A tyrosine in a loop stood out in an otherwise largely helical site on the target, a Cro/C1-type HTH DNA-binding domain-containing protein. It offered a binder both an aromatic ring to pack against and a backbone for hydrogen bonding.

Target sequence: MDGMDIKIAISLNKLLVASKIFKKIDDKLDPIATSYNKIALDADIRKATVSDTFNSKSIPRSTTLILIVEAMGYKLYDFAKIYDSITNDEILEFEKSITKH

Starting minibinder, 87 residues: MSKKLSSEEKEVSRRVLERLYRRIKKVLEEEFEGIEVELEGNSFIIRAKNNEEVALIAYQAVKRFMPAKAEKGEGEATVEVPAPKEQ

Structure prediction before any mutation:
């Protein structure tokens, strides 16, 4: 387990930001999900599952991952391109942001 | 099958493209510091100097509007608009 859950979380968070920006540019073009609540509704999964995945608290099943990506209006290859680009520095920064008490 | 657009049809398509450009530029420049958005011909040129994450996010957001061609370089993205259609 070499930070797979963290790389997934980082990649999904980048896509979520991109989907929010897309909606800001043209809100009527595509009914894509831009929140955990809407993702959970469109994917027919629990909001806690979405939240845990985005915060690297669990590793999603492959079907869950695909459904989340598609709810935001992206294809699996869009996720994969980002995932393959995640650097060790990004992983360390993400870990610092979530290990606060 | 028409291979040539009338000047009126080309003018409307250009106006739509320029309106989209202004909106993309406004949204991206408000959301991120240090991002530059230019329109060259039919291509949006997005530059986020010293911030590869911002360049990647902007690329992913903008390429959804332009299915013809999109390229991502270091700190830069180029998204080409399809040629105007008669419909």
């Amino acid at each position: 387990m070499d930070g797979m859950d963290i790389k997934i979380a980082i990649s999904l968070n980048k896509l979520l930001v991109a989907s929010k920006i897309f909606k800001k540019i043209d809100d009527k073009l595509d009914p894509i999900a831009t929140s955990y609540n809407k993702i959970a509704l469109d994917a027919d999964i629990r909001k806690a599952t979405v939240s845990d995945t985005f915060n690297s608290k669990s590793i999603p099943r492959s079907t869950t991952l695909i459904l989340i990506v598609e709810a935001m209006g992206y294809k699996l290859y869009d996720f994969a391109k980002i995932y393959d680009s995640i650097t060790n520095d990004e992983i360390l920064e993400f870990e610092k942001s979530i290990t606060k008490h | 099958m028409s291979k040539k657009l009338s000047s009126e049809e080309k003018e409307v398509s250009r106006r739509v493209l320029e309106r989209l450009y202004r909106r993309i530029k406004k949204v991206l420049e408000e959301e991120f510091e240090g991002i530059e958005v230019e329109l060259e011909g039919n291509s949006f040129i997005i530059r986020a100097k010293n911030n590869e994450e911002v360049a990647l996010i902007a690329y992913q957001a903008v390429k959804r509007f332009m299915p013809a061609k999109a390229e991502k370089g270091e700190g830069e993205a180029t998204v080409e608009v399809p040629a105007p259609k008669e419909q």

Every structure and binding outcome here came from computation rather than measurement.

Helix 1 of the binder lay against target Ile21, Lys24 and Ile25. Helix 2 covered target Ala18, Phe22, Ile82 and the loop tyrosine, Tyr74, and formed salt bridges to Asp30 and Asp78. Each trial added mutations to the best binder so far, called the reference, and was compared with it.

## Trial 1: Tyr59Phe and Ala61Ser

Both mutations fell in binder helix 2, where Tyr59 grazed target Lys81 and Ala61 sat against target Ala18 and Ile21. Predicted binding was sharply reduced, and no reliable pose emerged. Burying a serine hydroxyl among nonpolar groups may have been costly, though neither mutation was tested alone.

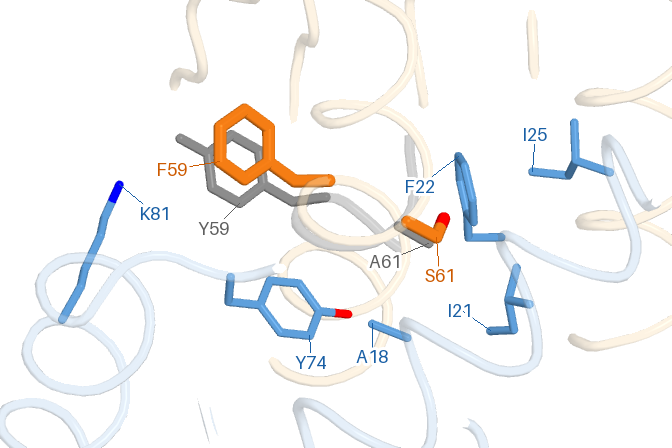
Ala61Ser and Tyr59Phe near target Ala18, Ile21 and Lys81, with old side chains in gray, new ones in orange and target residues in blue. The close-ups each come from a single predicted structure, whose polar contacts are dashed; the text follows the consensus of the predictions, so the two can differ.

## Trial 2: Leu56Tyr and Ala61Gly

Leu56Tyr enlarged a helix 2 residue that touched target Ile82, while Ala61Gly removed the methyl group facing target Ala18 and Ile21. Computed binding went down steeply, leaving the binder's placement uncertain. Glycine could have cost both packing and helix stability, or the tyrosine could have been too bulky.

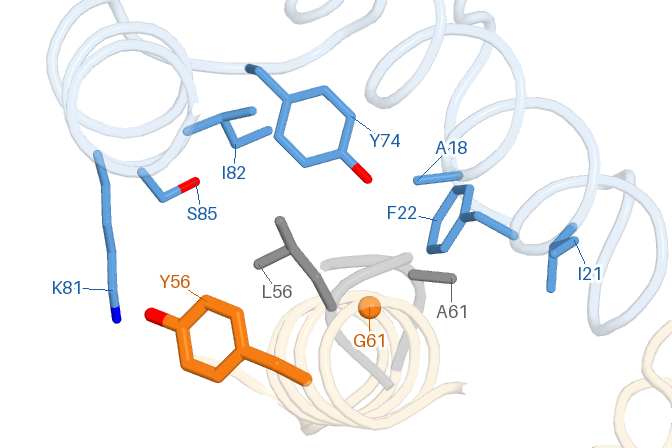
Leu56Tyr and Ala61Gly, overlaid on the reference pose, near target Ala18, Ile21 and Ile82.

## Trial 3: Arg64Gln, Lys69Ala and Pro82Gly

Binder Arg64, in helix 2, lay against target Phe22 and Tyr74, paired with Asp30 and hydrogen-bonded to the Gly73 backbone. The binder's loop residues Lys69 and Pro82 had no lasting target contact. A large reduction in predicted binding followed, with no dependable pose. The cause could have been the missing arginine or altered loop behavior.

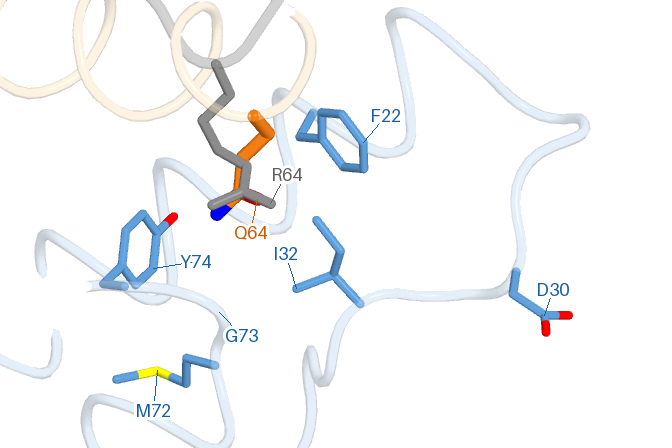
Arg64Gln beside target Phe22, Asp30, Gly73 and Tyr74.

## Trial 4: Leu56Val and Arg64Glu

Leu56Val shortened the side chain on target Ile82, and Arg64Glu reversed the charge facing target Asp30. Computed binding fell far below the reference, and the complex could not be modelled with confidence. Repulsion between glutamate and aspartate was a plausible cause, as was valine's weaker preference for helices.

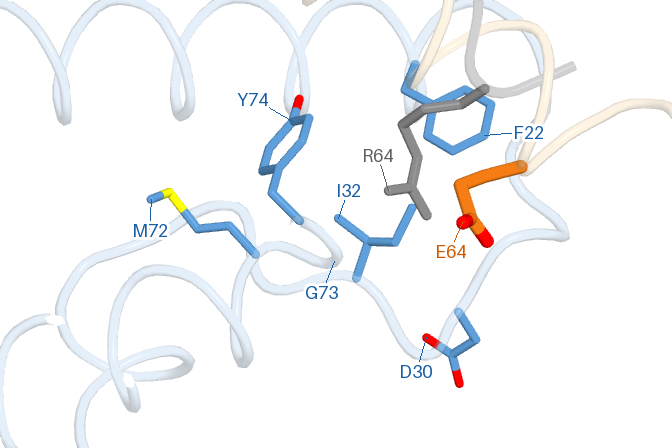
Arg64Glu with target Asp30, Phe22 and Tyr74.

## Trial 5: Leu20Met, Leu28Ala and Lys63Arg

In binder helix 1, Leu20 and Leu28 only brushed target Ile25 and Ile21, respectively. In helix 2, Lys63 formed a salt bridge with target Asp78. Predicted binding was greatly reduced, without a trustworthy pose. Since arginine kept the positive charge, the original contacts explained little; the leucine replacements may have disturbed the binder's own packing.

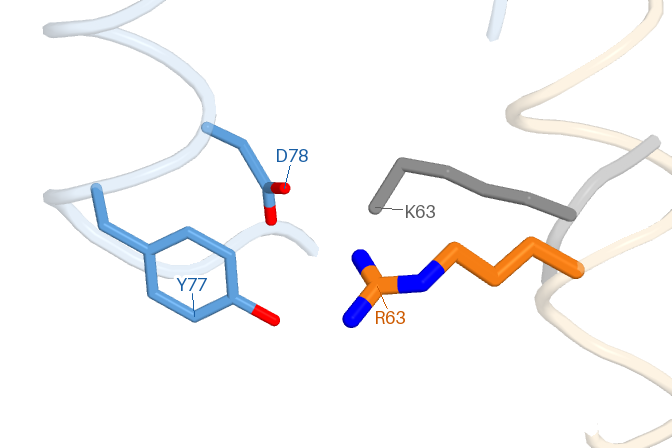
Lys63Arg, overlaid on the reference pose, beside target Tyr77 and Asp78.

## Trial 6: Leu56Tyr and Arg64Tyr

Tyrosines replaced the binder leucine on target Ile82 and the arginine that reached target Phe22, Asp30 and Tyr74. The pair sent computed binding down heavily, and no clear arrangement was found. Rigid rings may have fitted poorly where more flexible side chains had been.

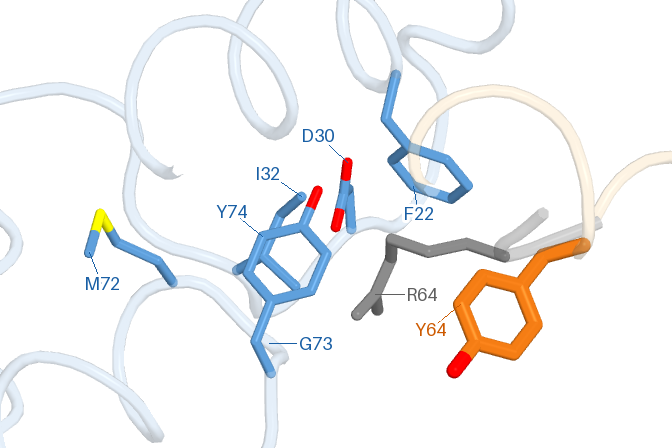
Arg64Tyr among target Phe22, Asp30, Met72 and Tyr74.

## Trial 7: Leu28Phe, Glu31Arg and Arg64Gln

Binder Leu28 lightly touched target Ile21, and its helix 1 neighbor Glu31 rested on that residue while pairing with target Lys24. Binder Arg64 bridged to target Asp30. Predicted binding was much reduced, and the pose was unresolved. Glu31Arg probably turned attraction to the lysine into repulsion, but its share of the loss could not be separated.

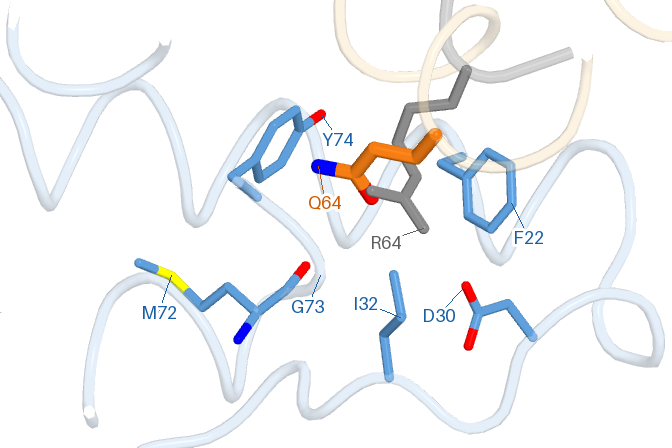
Arg64Gln, overlaid on the reference pose, near target Phe22, Asp30 and Tyr74.

## Trial 8: Arg23Gln and Val27Pro

Both binder residues lay against target Ile25 from helix 1. Arg23 also hydrogen-bonded to the backbone of target Lys24, a residue that Val27 touched as well. Computed binding went down by a wide margin, with no credible placement. Proline lacks the amide hydrogen that a helix needs, making it the likelier culprit.

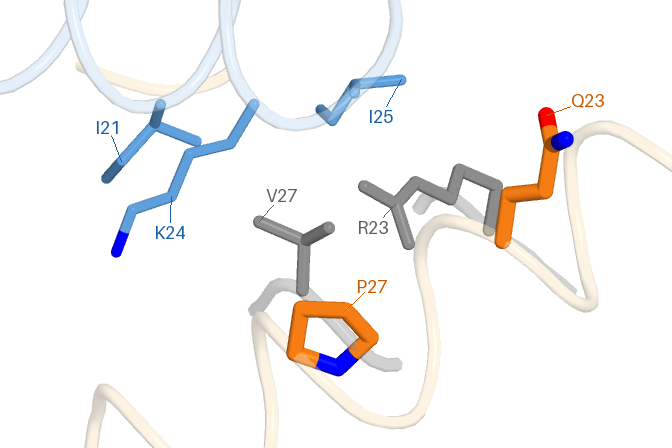
Val27Pro and Arg23Gln, overlaid on the reference pose, near target Ile21, Lys24 and Ile25.

## Trial 9: Glu53Ser, Gln60Leu and Ala68Ser

In binder helix 2, Glu53 touched target Lys14 but sat near the like-charged target Glu90, while Gln60 contacted target Leu15, Tyr74 and Ile82. Binder Ala68, in a loop, made no persistent contact. Predicted binding was improved, and this variant became the reference.

Binder Ser53 hydrogen-bonded to target Lys14. Leu60 kept the backbone hydrogen bond to target Tyr74 and nestled against Tyr74, Asp78 and Ile82. Binder Leu56 gained contact with target Lys81, while Ser68 stayed off the interface. Relief of charge repulsion and a better hydrophobic match could both have contributed.

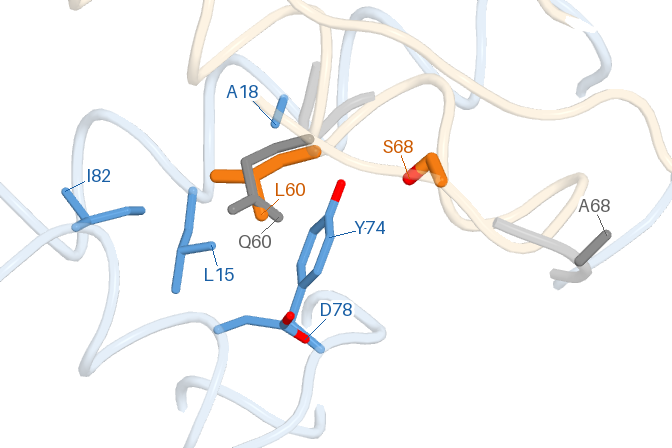
Gln60Leu and Ala68Ser, shown with target Leu15, Tyr74, Asp78 and Ile82.

## Trial 10: Ile24Val and Ala61Lys

Ile24Val trimmed a helix 1 residue resting on target Ile25, and Ala61Lys lengthened the one facing target Ala18 and Ile21. Against the new reference, predicted binding was severely reduced, and no pose was convincing. A long, charged side chain probably suited this snug nonpolar spot poorly. Serine, glycine and lysine had now all accompanied losses there, though always with another mutation.

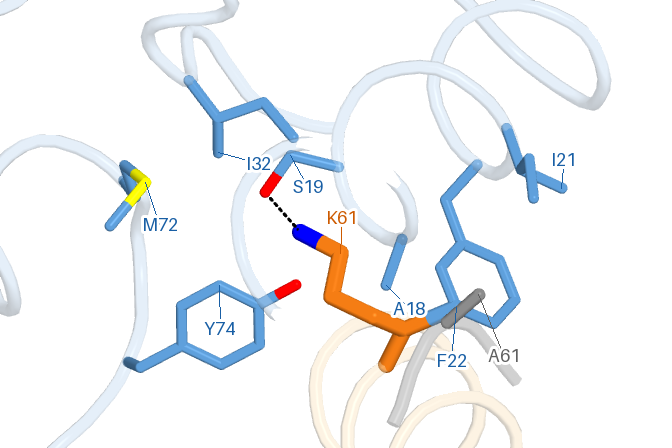
Ala61Lys among target Ala18, Ile21, Phe22 and Tyr74.

## Trial 11: Val27Arg and Ile57Glu

Charged residues replaced binder Val27, which touched target Lys24 and Ile25, and binder Ile57, which met target Lys14, Val17 and Ala18 from helix 2. Computed binding dropped steeply, leaving no reliable contacts to inspect. Both mutations put charge against largely nonpolar surface, where shedding water was likely to be expensive.

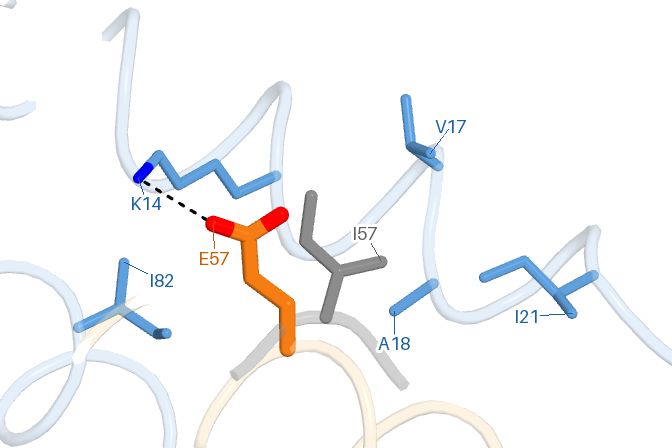
Ile57Glu next to target Lys14, Val17 and Ala18.

## Trial 12: Lys63Ala and Arg64Gln

These adjacent binder residues formed salt bridges with target Asp78 and Asp30, respectively. Replacing them reduced predicted binding. Ala63 had no stable target contact. Gln64 lost the bridge to target Asp30 but still lay against Phe22, Gly73 and Tyr74, hydrogen-bonding to the last. Losing either charge pair, or both, could have accounted for the decline.

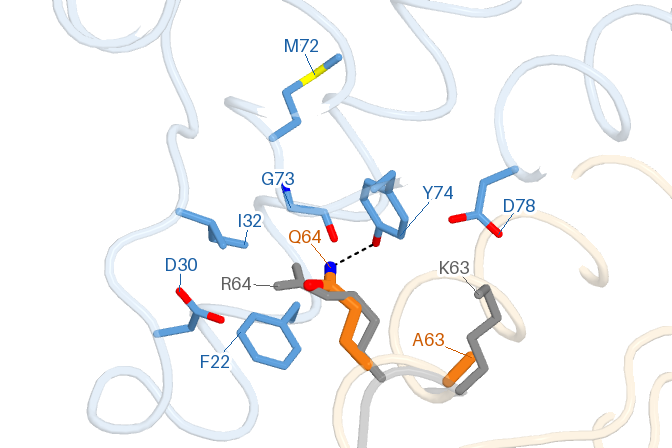
Arg64Gln and Lys63Ala with target Phe22, Asp30, Tyr74 and Asp78.

## Trial 13: Glu29Lys, Lys72Arg and Pro82Gly

These binder positions lay in helix 1, strand 3 and a loop, and none consistently touched the target. Predicted binding was essentially unchanged, so the reference was kept. The new residues also stayed off the interface, which probably explained the tolerance, although binder Leu56 lost its contact with target Lys81.

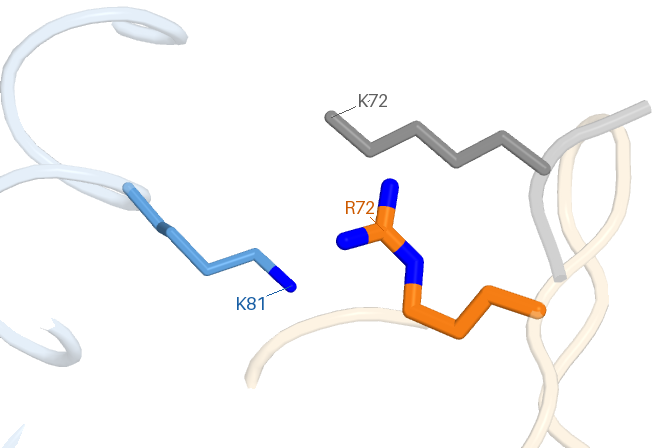
Lys72Arg and target Lys81, with the reference binder overlaid on the new pose.

## Trial 14: Leu56Gln and Arg64Gln

Binder Leu56 rested on target Lys81 and Ile82. Binder Arg64 contacted target Phe22, Ile32 and Tyr74, paired with Asp30 and hydrogen-bonded to the Met72 and Gly73 backbones. Computed binding went up, and both mutations were carried forward.

Gln56 still touched target Ile82 and added hydrogen bonds to target Lys14 and Ser85. Gln64 retained target Phe22, Tyr74 and the Gly73 backbone bond. Elsewhere, binder Leu60 gained target Leu15, Arg23 lost a bond to the target Ile25 backbone, and Phe65 lost target Leu29. The new hydrogen bonds were a plausible source of the gain. The Asp30 salt bridge was dispensable here, which pointed toward Lys63Ala as the cost in trial 12.

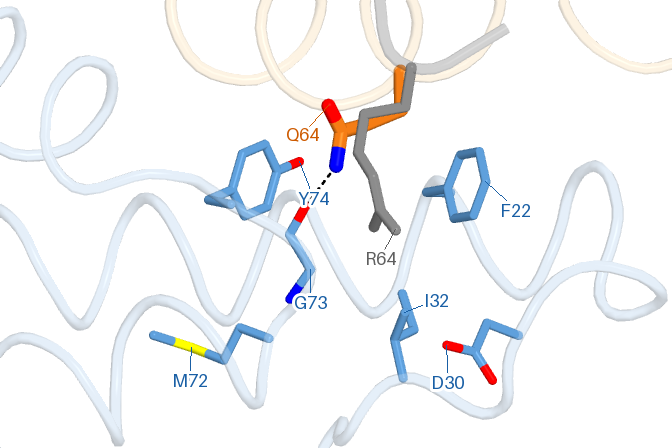
Arg64Gln alongside target Phe22, Asp30, Gly73 and Tyr74.

## Trial 15: Leu60Ile and Gln64Trp

Binder Leu60 lay against target Leu15, Tyr74 and Ile82, and binder Gln64 against target Phe22 and Tyr74; each also hydrogen-bonded to the target's loop. The result was a large fall in computed binding. Ile60 touched target Ala18 instead of Leu15, and Trp64 reached target Ile32, but the backbone hydrogen bonds involving Tyr74 and Gly73 disappeared. Extra nonpolar bulk apparently could not replace them.

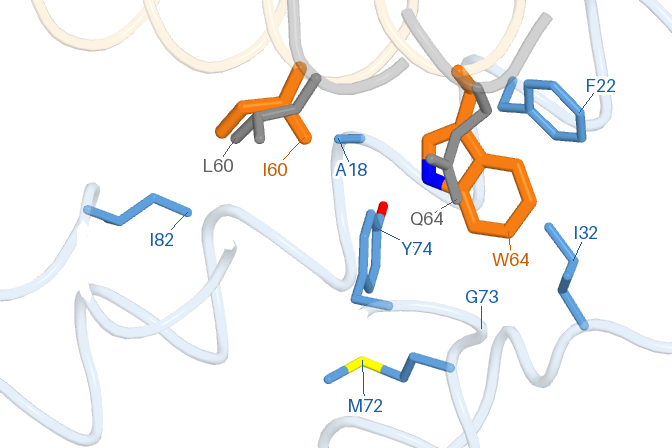
Leu60Ile and Gln64Trp among target Ala18, Phe22, Ile32, Gly73 and Tyr74.

## Trial 16: Phe65Leu and Lys85Leu

Binder Phe65, in helix 2, spanned target Phe22, Ile25 and Asp26, whereas the binder's loop residue Lys85 had no regular partner on the target. Predicted binding was improved, making this the new reference. Leu65 touched only target Phe22, and Leu85 remained off the interface. The contacts did not explain the gain, although the smaller leucine may have fitted more easily than the ring.

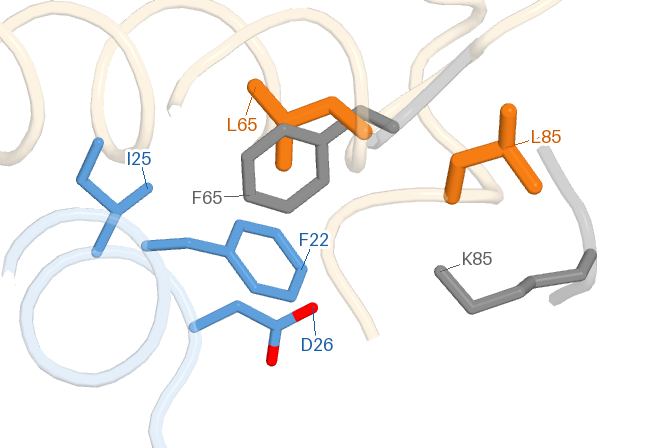
Phe65Leu and Lys85Leu, shown with target Phe22, Ile25 and Asp26.

## Trial 17: Lys26Arg, Lys63Ala and Leu65Ala

Binder Lys26, in helix 1, had no sustained contact, Lys63 paired with target Asp78, and Leu65 leaned on target Phe22. Computed binding went down sharply. Arg26 and Ala63 did not engage the target, while Ala65 still touched Phe22. Binder Ala61 gained contact with target Phe22, and binder Arg23 and Gln64 gained hydrogen bonds to the target's Ile25 backbone and Tyr74, respectively. The lost salt bridge and smaller side chain at position 65 probably outweighed these additions.

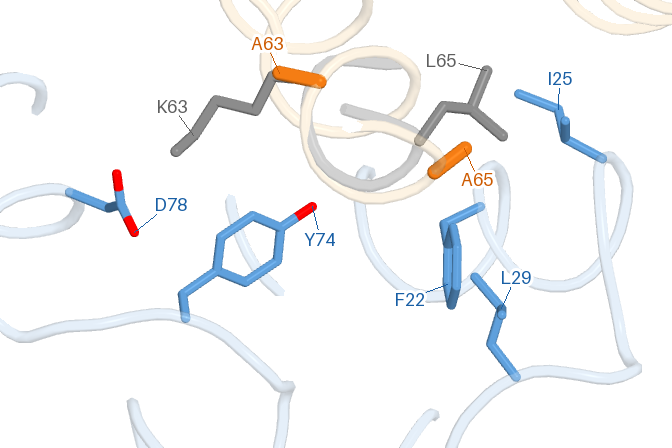
Leu65Ala and Lys63Ala near target Phe22, Ile25, Leu29, Tyr74 and Asp78.

## The final design

The best design was the reference from trial 16, whose predicted binding was greatly improved over the start. It carried Glu53Ser, Leu56Gln, Gln60Leu, Arg64Gln, Phe65Leu, Ala68Ser and Lys85Leu, and its interface was modelled with confidence.

Final sequence: MSKKLSSEEKEVSRRVLERLYRRIKKVLEEEFEGIEVELEGNSFIIRAKNNESVAQIAYLAVKQLMPSKAEKGEGEATVEVPAPLEQ

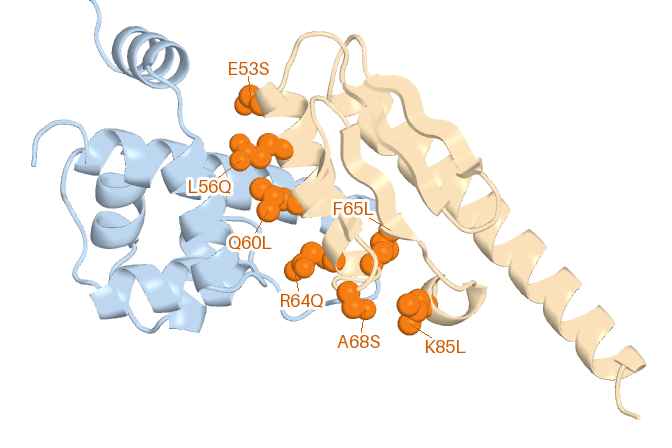
The whole final complex, with the target in pale blue, the binder in pale orange and side chains that differ from the start as orange spheres.

The predictions favored a nonpolar face on binder helix 2: Ile57 and a small Ala61 around target Ala18, Leu60 against target Leu15, Tyr74 and Ile82, and Leu65 on target Phe22. Around it they favored neutral hydrogen-bonding side chains, with Ser53 and Gln56 meeting target Lys14, Gln56 also reaching target Ser85, and Gln64 holding the target Gly73 backbone. On helix 1, binder Arg23, Ile24 and Val27 covered target Ile25, while Glu31 and the adjacent loop residue Phe32 covered target Ile21. The retained salt bridges joined binder Lys63 to target Asp78 and binder Glu31 to target Lys24.

Because mutations always came in groups, each single-position lesson remained an inference. Within that limit, the predictions argued against charge at binder positions 27, 57 and 61, charge reversal at 31, loss of the lysine at 63, large aromatic rings at 56 and 64, and proline or glycine within the contact helices.